Sequence edits in a minibinder for a PepSY-like domain protein

The starting design was a helical minibinder of 79 residues, modelled with its second and third helices lying against the target's strands and neighbouring residues. The target was a putative beta-lactamase-inhibitor-like PepSY-like domain-containing protein from Bacteroidota, and the sequence used may cover just one domain. Nothing was measured in the lab: every structure and outcome here is a computed prediction.

Target sequence: MKDIFQHQQKFKIYIMKKLALIGMIALGFGTTTLSAQKKGKTEDVPAAVKAAFAKKFPGVTAKWENEHGKYEANFDQGKHETSALYNADGTLEETEMEIPVSQLPKAASDYILKNNLGKIKEVSMITKADGKVEYEAEVKSGDAMFTANGQFIKIVKD

Starting binder: NKLLEMAKKILEDTKKADDDLSEVWQPTVQFYSAVRDDKSASPEVHRLAYEAFQTVPQGPGQKGKLISVFEQLVKALKQ

Helix 2 supplied most of the contacts. At one end, binder S22 and Q26 hydrogen-bonded to target Q103, while binder W25 rested against target H80, M97, I99 and Q103. In the middle, binder V29 sat on a hydrophobic patch formed by target M125 and V133. At the far end, binder Y32 hydrogen-bonded to the backbone of target G131, and binder R36 formed a salt bridge with target D130. From helix 3, binder Y50 hydrogen-bonded to target K56, binder F53 covered target M125, T127 and V133, and binder P57 leaned on target M97.

Each mutant was made from the best design up to that point, called the parent, and compared with it. All edits were to the binder.

Mutant 1. V29->I + Y32->G gave a large predicted loss, and the starting design remained the parent. These helix 2 positions had together covered target M125, G131 and V133, but the mutant could not be placed on the target with confidence. Isoleucine adds bulk over the hydrophobic patch, while glycine removes the tyrosine's ring and hydroxyl and tends to destabilize a helix. Either edit, or both, could have been responsible.

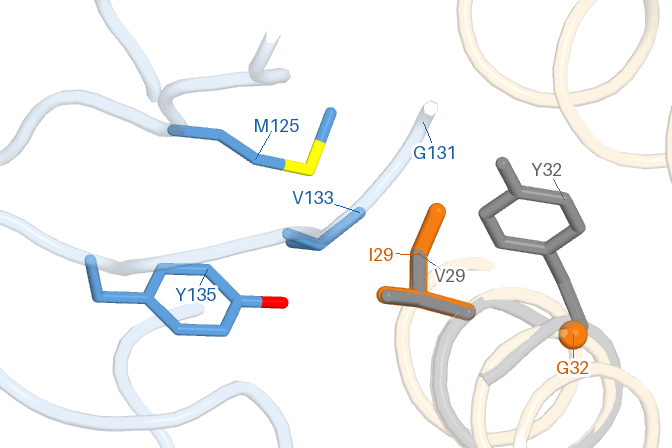
V29->I + Y32->G laid onto the parent's pose near target M125, G131, V133 and Y135, with old side chains in gray, new ones in orange and target residues in blue. The close-ups each come from a single predicted structure, whose polar contacts are dashed; the text goes by what most predictions agree on, which may be fewer bonds.

Mutant 2. Q58->R left predicted binding about the same and was not kept. At this helix 3 position, glutamine only grazed target G78, and arginine did likewise. The extra length and positive charge apparently found little to engage at this edge of the interface.

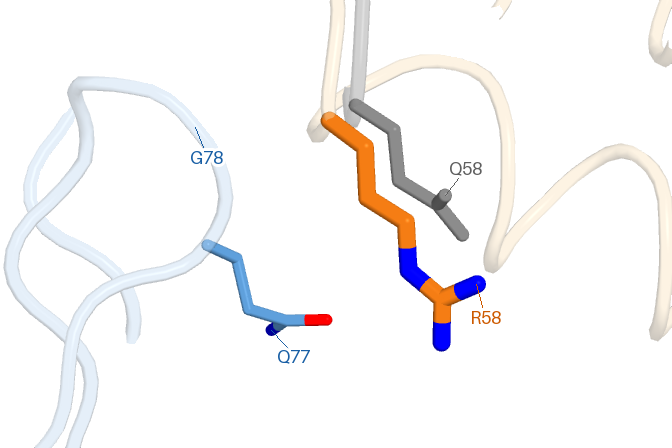
Q58->R beside target Q77 and G78.

Mutant 3. With Q30->I, the design was expected to be a weaker binder, so the parent stood. The glutamine on helix 2 had only brushed target A148 and N149, yet the mutant had no reliable bound arrangement. Such light contacts do not explain the result.

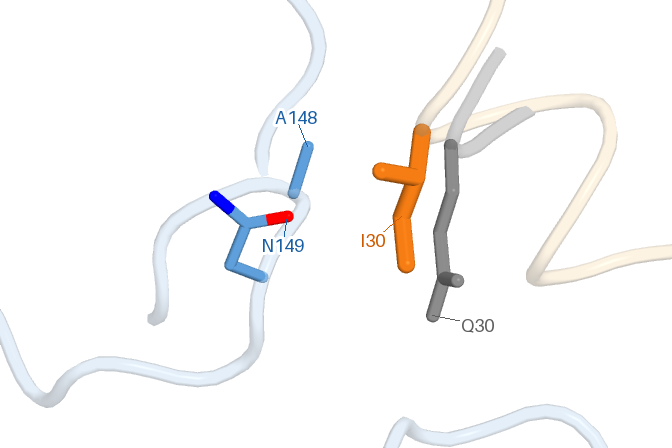
Q30->I near target A148 and N149.

Mutant 4. F53->L brought a predicted gain and became the parent. On helix 3, phenylalanine had reached target M125, T127 and V133, whereas the smaller leucine lay against M125 alone. Binder W25 also stopped packing against target M97, as did binder Q26 against target Q103. Leucine is chemically compatible with a methionine surface, but a thinner set of contacts offers no clear reason for the improvement.

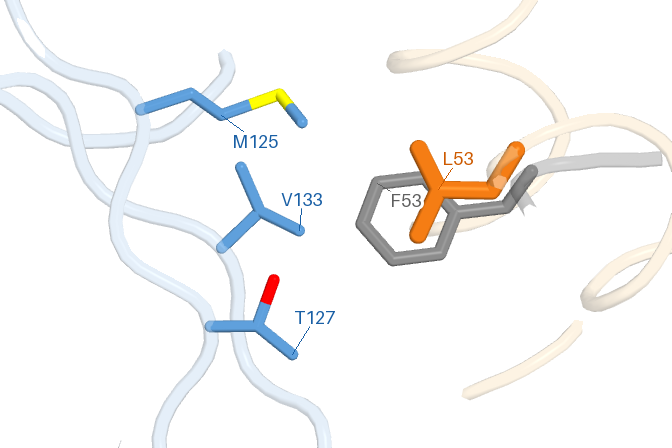
F53->L with target M125, T127 and V133.

Mutant 5. L53->F + P57->K was expected to be a stronger binder, and both edits were carried forward. The restored phenylalanine touched target M125 and V133. Farther along helix 3, the parent's proline had rested on target M97 and made a backbone hydrogen bond to target H80; lysine gave up that bond and lay across both M97 and M125. Binder W25 and V29 also gained packing against target M125, and binder Q26 against target P105. This mutant differed from the start only by P57->K, so lysine was favored over proline with F53 present, perhaps because its long hydrocarbon stem suits the flexible methionines. Whether restoring phenylalanine helped was not tested separately.

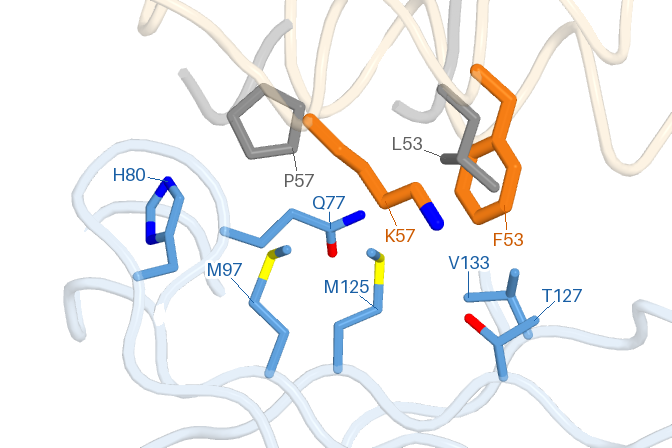
L53->F + P57->K among target Q77, H80, M97, M125, T127 and V133.

Mutant 6. R36->Q made no appreciable difference to predicted binding, and the parent kept its arginine. On helix 2, R36 had lain along target D130, G131 and K132, forming a salt bridge with D130 and a hydrogen bond to its backbone. Glutamine preserved only the hydrogen bond. Meanwhile, binder D37 picked up a salt bridge with target K132, which may have made up for the missing charge pair.

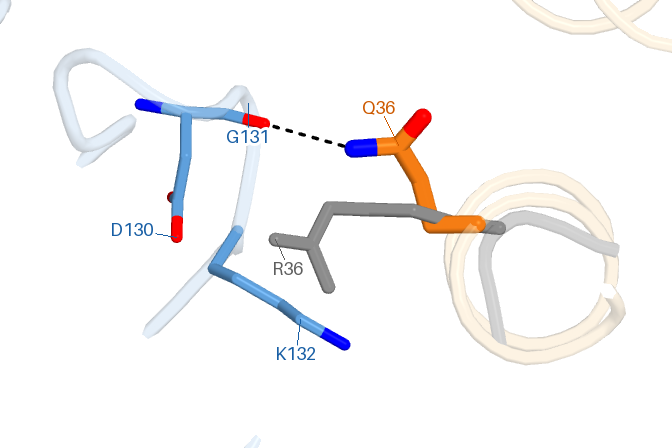
R36->Q next to target D130, G131 and K132.

Mutant 7. W25->L produced a predicted gain, making this the new parent. The tryptophan on helix 2 had contacted target H80, I99, Q103 and M125. Leucine settled against target M97, I99 and Q103, and both it and binder Q26 gained backbone hydrogen bonds to Q103. A plausible reading is that the smaller side chain still covered the hydrophobic surface while letting the helix sit more favorably against the target.

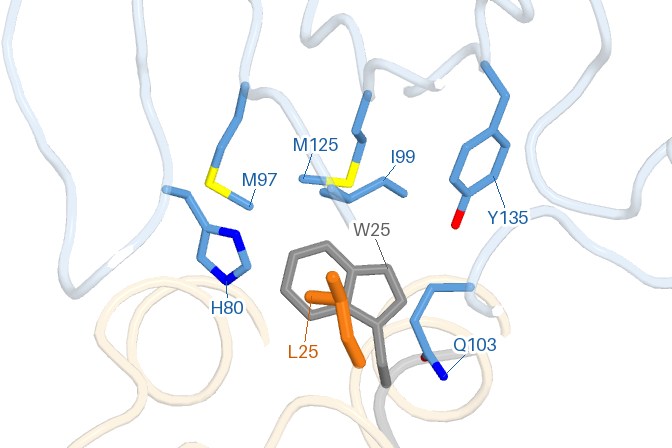
W25->L with target H80, M97, I99, Q103, M125 and Y135.

Mutant 8. The S22->D design was expected to be a stronger binder, and it replaced the parent. Serine, early in helix 2, had offered only a backbone hydrogen bond to target Q103. Aspartate retained that bond, added another to target H80 and packed against target P100. Its short carboxylate side chain is a good partner for a histidine, and that pairing, together with the fit against the proline, probably accounted for the gain.

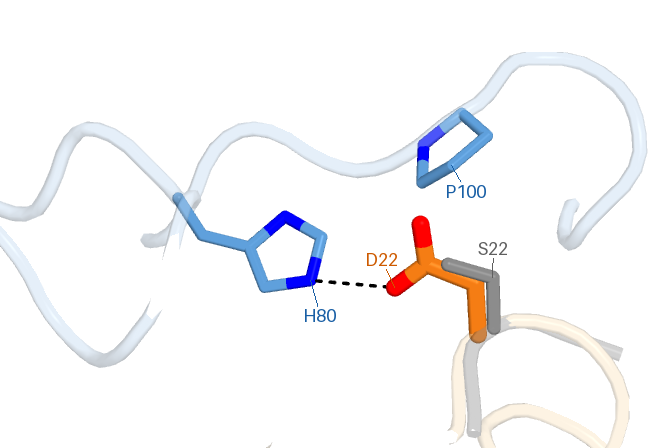
S22->D beside target H80 and P100.

Mutant 9. E23->G + Q26->P led to a large predicted loss, and neither edit was kept. Position 23 made only glancing contact with target Q103 before and after. Binder Q26 had packed against target Q103 and P105 and made a backbone hydrogen bond to Q103; proline touched target I99 and Q103 without that bond. Elsewhere, binder D22 came away from target P100, binder L25 from target I99, and binder Q58 lost a hydrogen bond that it had by then formed with target Q77. Glycine is flexible and proline lacks a backbone NH, so a disturbed helix 2 is a reasonable explanation, though the edits were not tested apart.

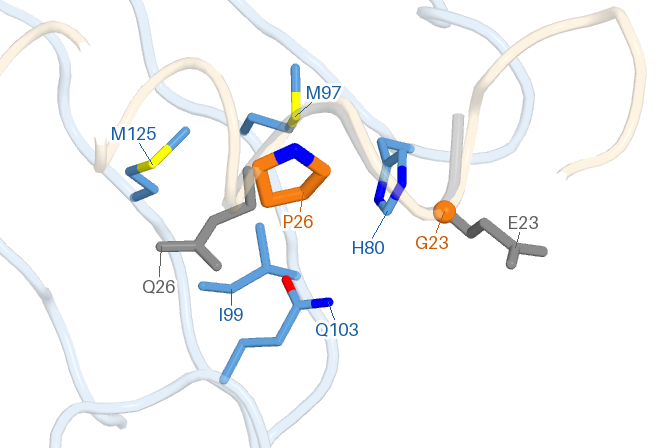
E23->G + Q26->P, with the parent laid onto the new pose, near target H80, M97, I99, Q103 and M125.

Mutant 10. L25->Y was expected to be a much weaker binder, so leucine stayed. Its packing against target M97, I99 and Q103 and its backbone bond to Q103 gave way to a complex too uncertain to interpret. Both aromatic residues tried here fared worse than leucine, suggesting a preference for a compact aliphatic side chain. Size alone is unlikely to be the whole story, since earlier parents had accommodated tryptophan; tyrosine's shape or polar hydroxyl may also have mattered.

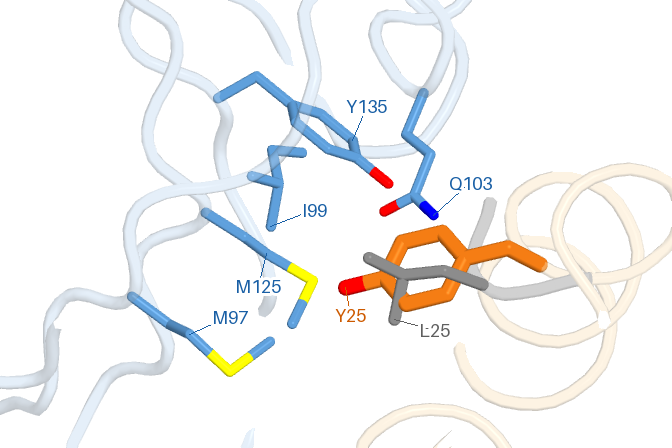
L25->Y among target M97, I99, Q103, M125 and Y135.

Mutant 11. For V29->L, the prediction was a large loss, and the edit was dropped. Valine had sat on target M125 and V133 in the middle of the interface, and with leucine no dependable placement emerged. Both residues are hydrophobic, so the likely issue was room for the longer side chain. That would also fit mutant 1, although the isoleucine there came with a second edit.

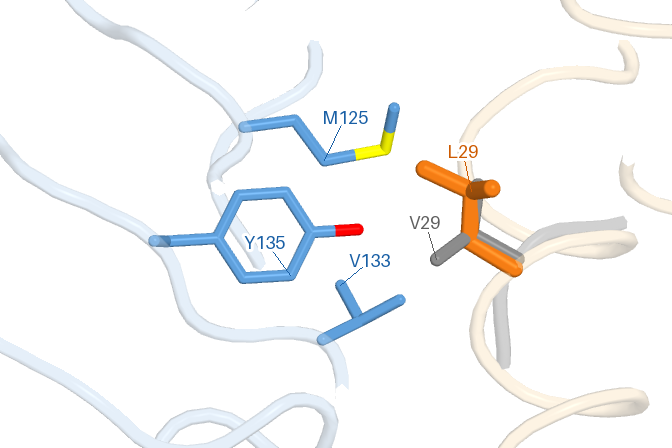
V29->L with target M125, V133 and Y135.

Mutant 12. E23->A was essentially neutral for predicted binding, leaving the parent in place. Alanine, like glutamate, only skimmed target Q103, so the negative charge seemed dispensable. This suggests that losing the glutamate side chain was not in itself the trouble in mutant 9, but helix-friendly alanine says little about what glycine did to the backbone.

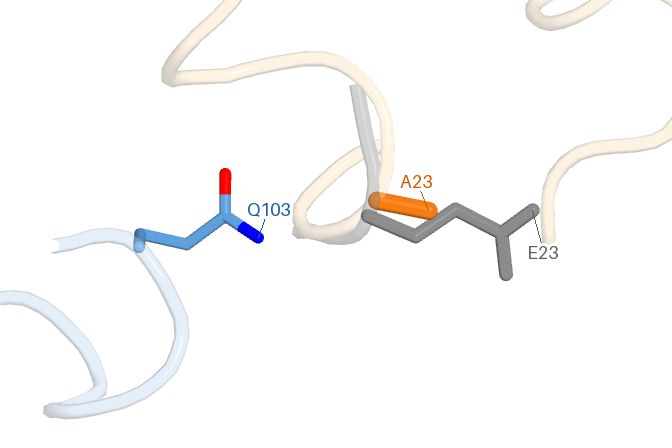
E23->A beside target Q103.

Mutant 13. D22->Q resulted in a large predicted loss and was discarded. Glutamine still hydrogen-bonded to target H80 and kept the backbone bond to target Q103. However, the packing against target P100 disappeared, along with the bond between binder Q58 and target Q77. Reaching the histidine was evidently not enough, and aspartate's shorter length, its charge or both appeared to matter.

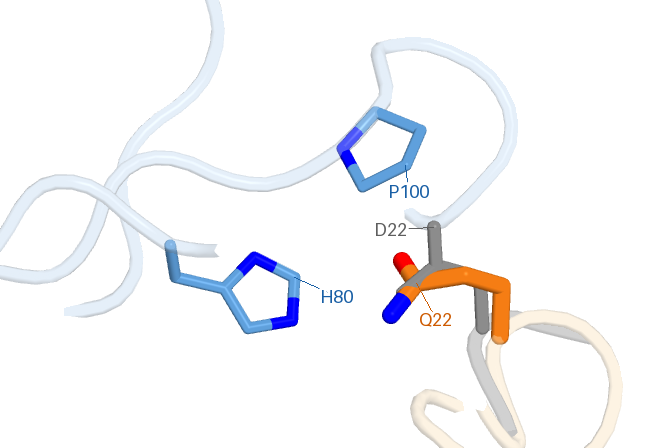
D22->Q near target H80 and P100.

Mutant 14. With D22->A + Q58->K, a weaker binder was expected, and the parent was retained. Alanine held the backbone bond to target Q103 but lost the contacts with target H80 and P100. On helix 3, lysine traded glutamine's hydrogen bond to target Q77 for faint contact with target Q77 and G78. Each edit removed a polar interaction, so the loss cannot be assigned to either alone.

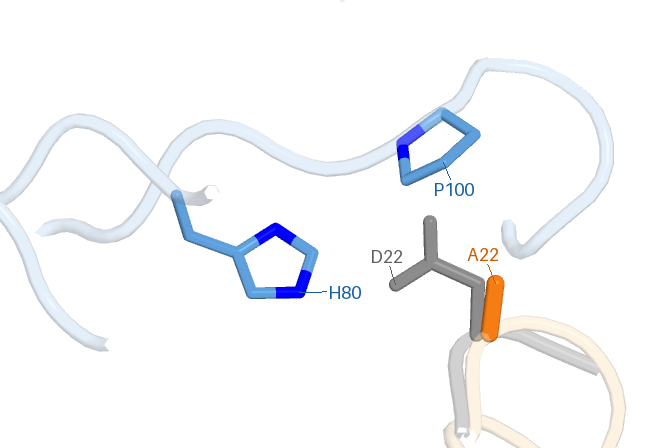
The D22->A edit with target H80 and P100.

Mutant 15. Y32->Q came out as a predicted loss, and tyrosine was kept. It had rested on target V133 and hydrogen-bonded to the backbone of target G131, whereas glutamine made no lasting contact. One helical turn away, binder R36 also lost its salt bridge with target D130. The rigid ring probably steadied this end of helix 2 in a way that a flexible polar side chain could not.

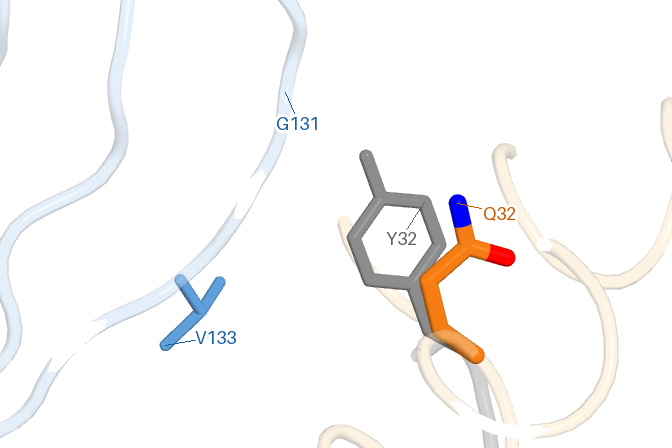
Y32->Q next to target G131 and V133.

Mutant 16. D22->K was expected to be a far weaker binder and was not adopted. Aspartate had engaged target H80, P100 and Q103, while the lysine mutant could not be positioned reliably. Lysine both lengthens the side chain and reverses its charge, so the result was consistent with a site that prefers a short acidic residue.

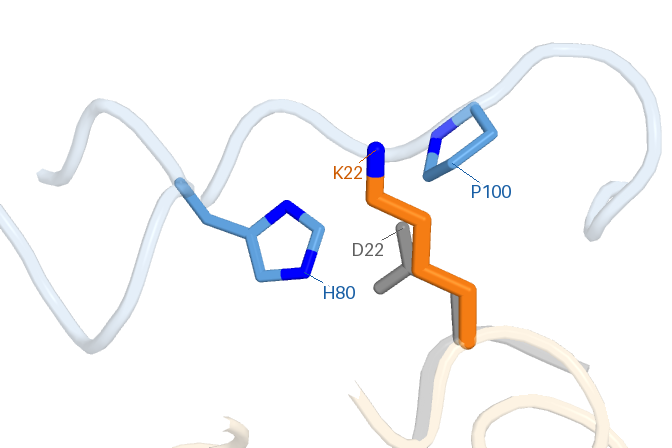
D22->K laid onto the parent's pose beside target H80 and P100.

The best design overall was mutant 8, which carried S22->D + W25->L + P57->K relative to the start. It was expected to be a much stronger binder than the starting design, and its interface was predicted with confidence.

Final binder: NKLLEMAKKILEDTKKADDDLDEVLQPTVQFYSAVRDDKSASPEVHRLAYEAFQTVKQGPGQKGKLISVFEQLVKALKQ

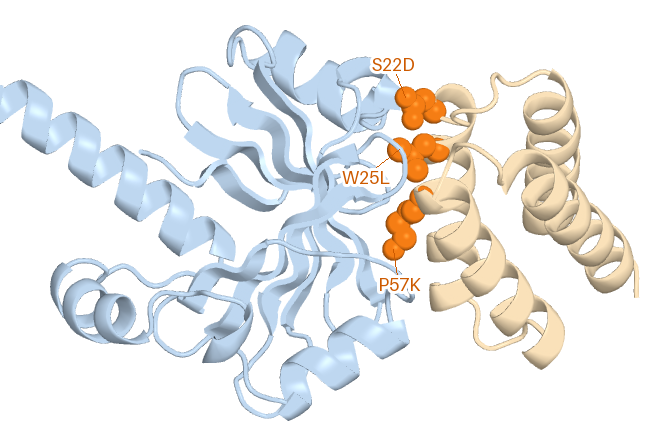
The whole final complex, with the target in pale blue, the binder in pale orange and the side chains that differ from the start as orange spheres.

For this target, the predictions favor a binder whose helix 2 presents a closely fitted hydrophobic middle with polar contacts at both ends. Position 22 does best with a short acidic side chain against target H80 and P100. Position 25 favors leucine over target M97 and I99, and position 29 a small valine on target M125 and V133. Binder D22, L25 and Q26 all make backbone hydrogen bonds to target Q103. At the other end, position 32 favors tyrosine, which combines packing on target V133 with a bond to the backbone of target G131.

Helix 3 completes the modelled surface, with a hydrophobic residue at position 53 and the long stem of binder K57 across target M97 and M125. At the edge, binder Q58 bonds to target Q77, and binder P60, in the following loop, rests on target K79. Positions 23, 36 and 58 each tolerated a substitution without benefiting from it. The predictions argue against glutamine or lysine at 22, aromatic rings at 25, extra bulk at 29, isoleucine at 30 and removal of the ring at 32. Glycine and proline within helix 2 also look best avoided, although that evidence comes only from paired edits.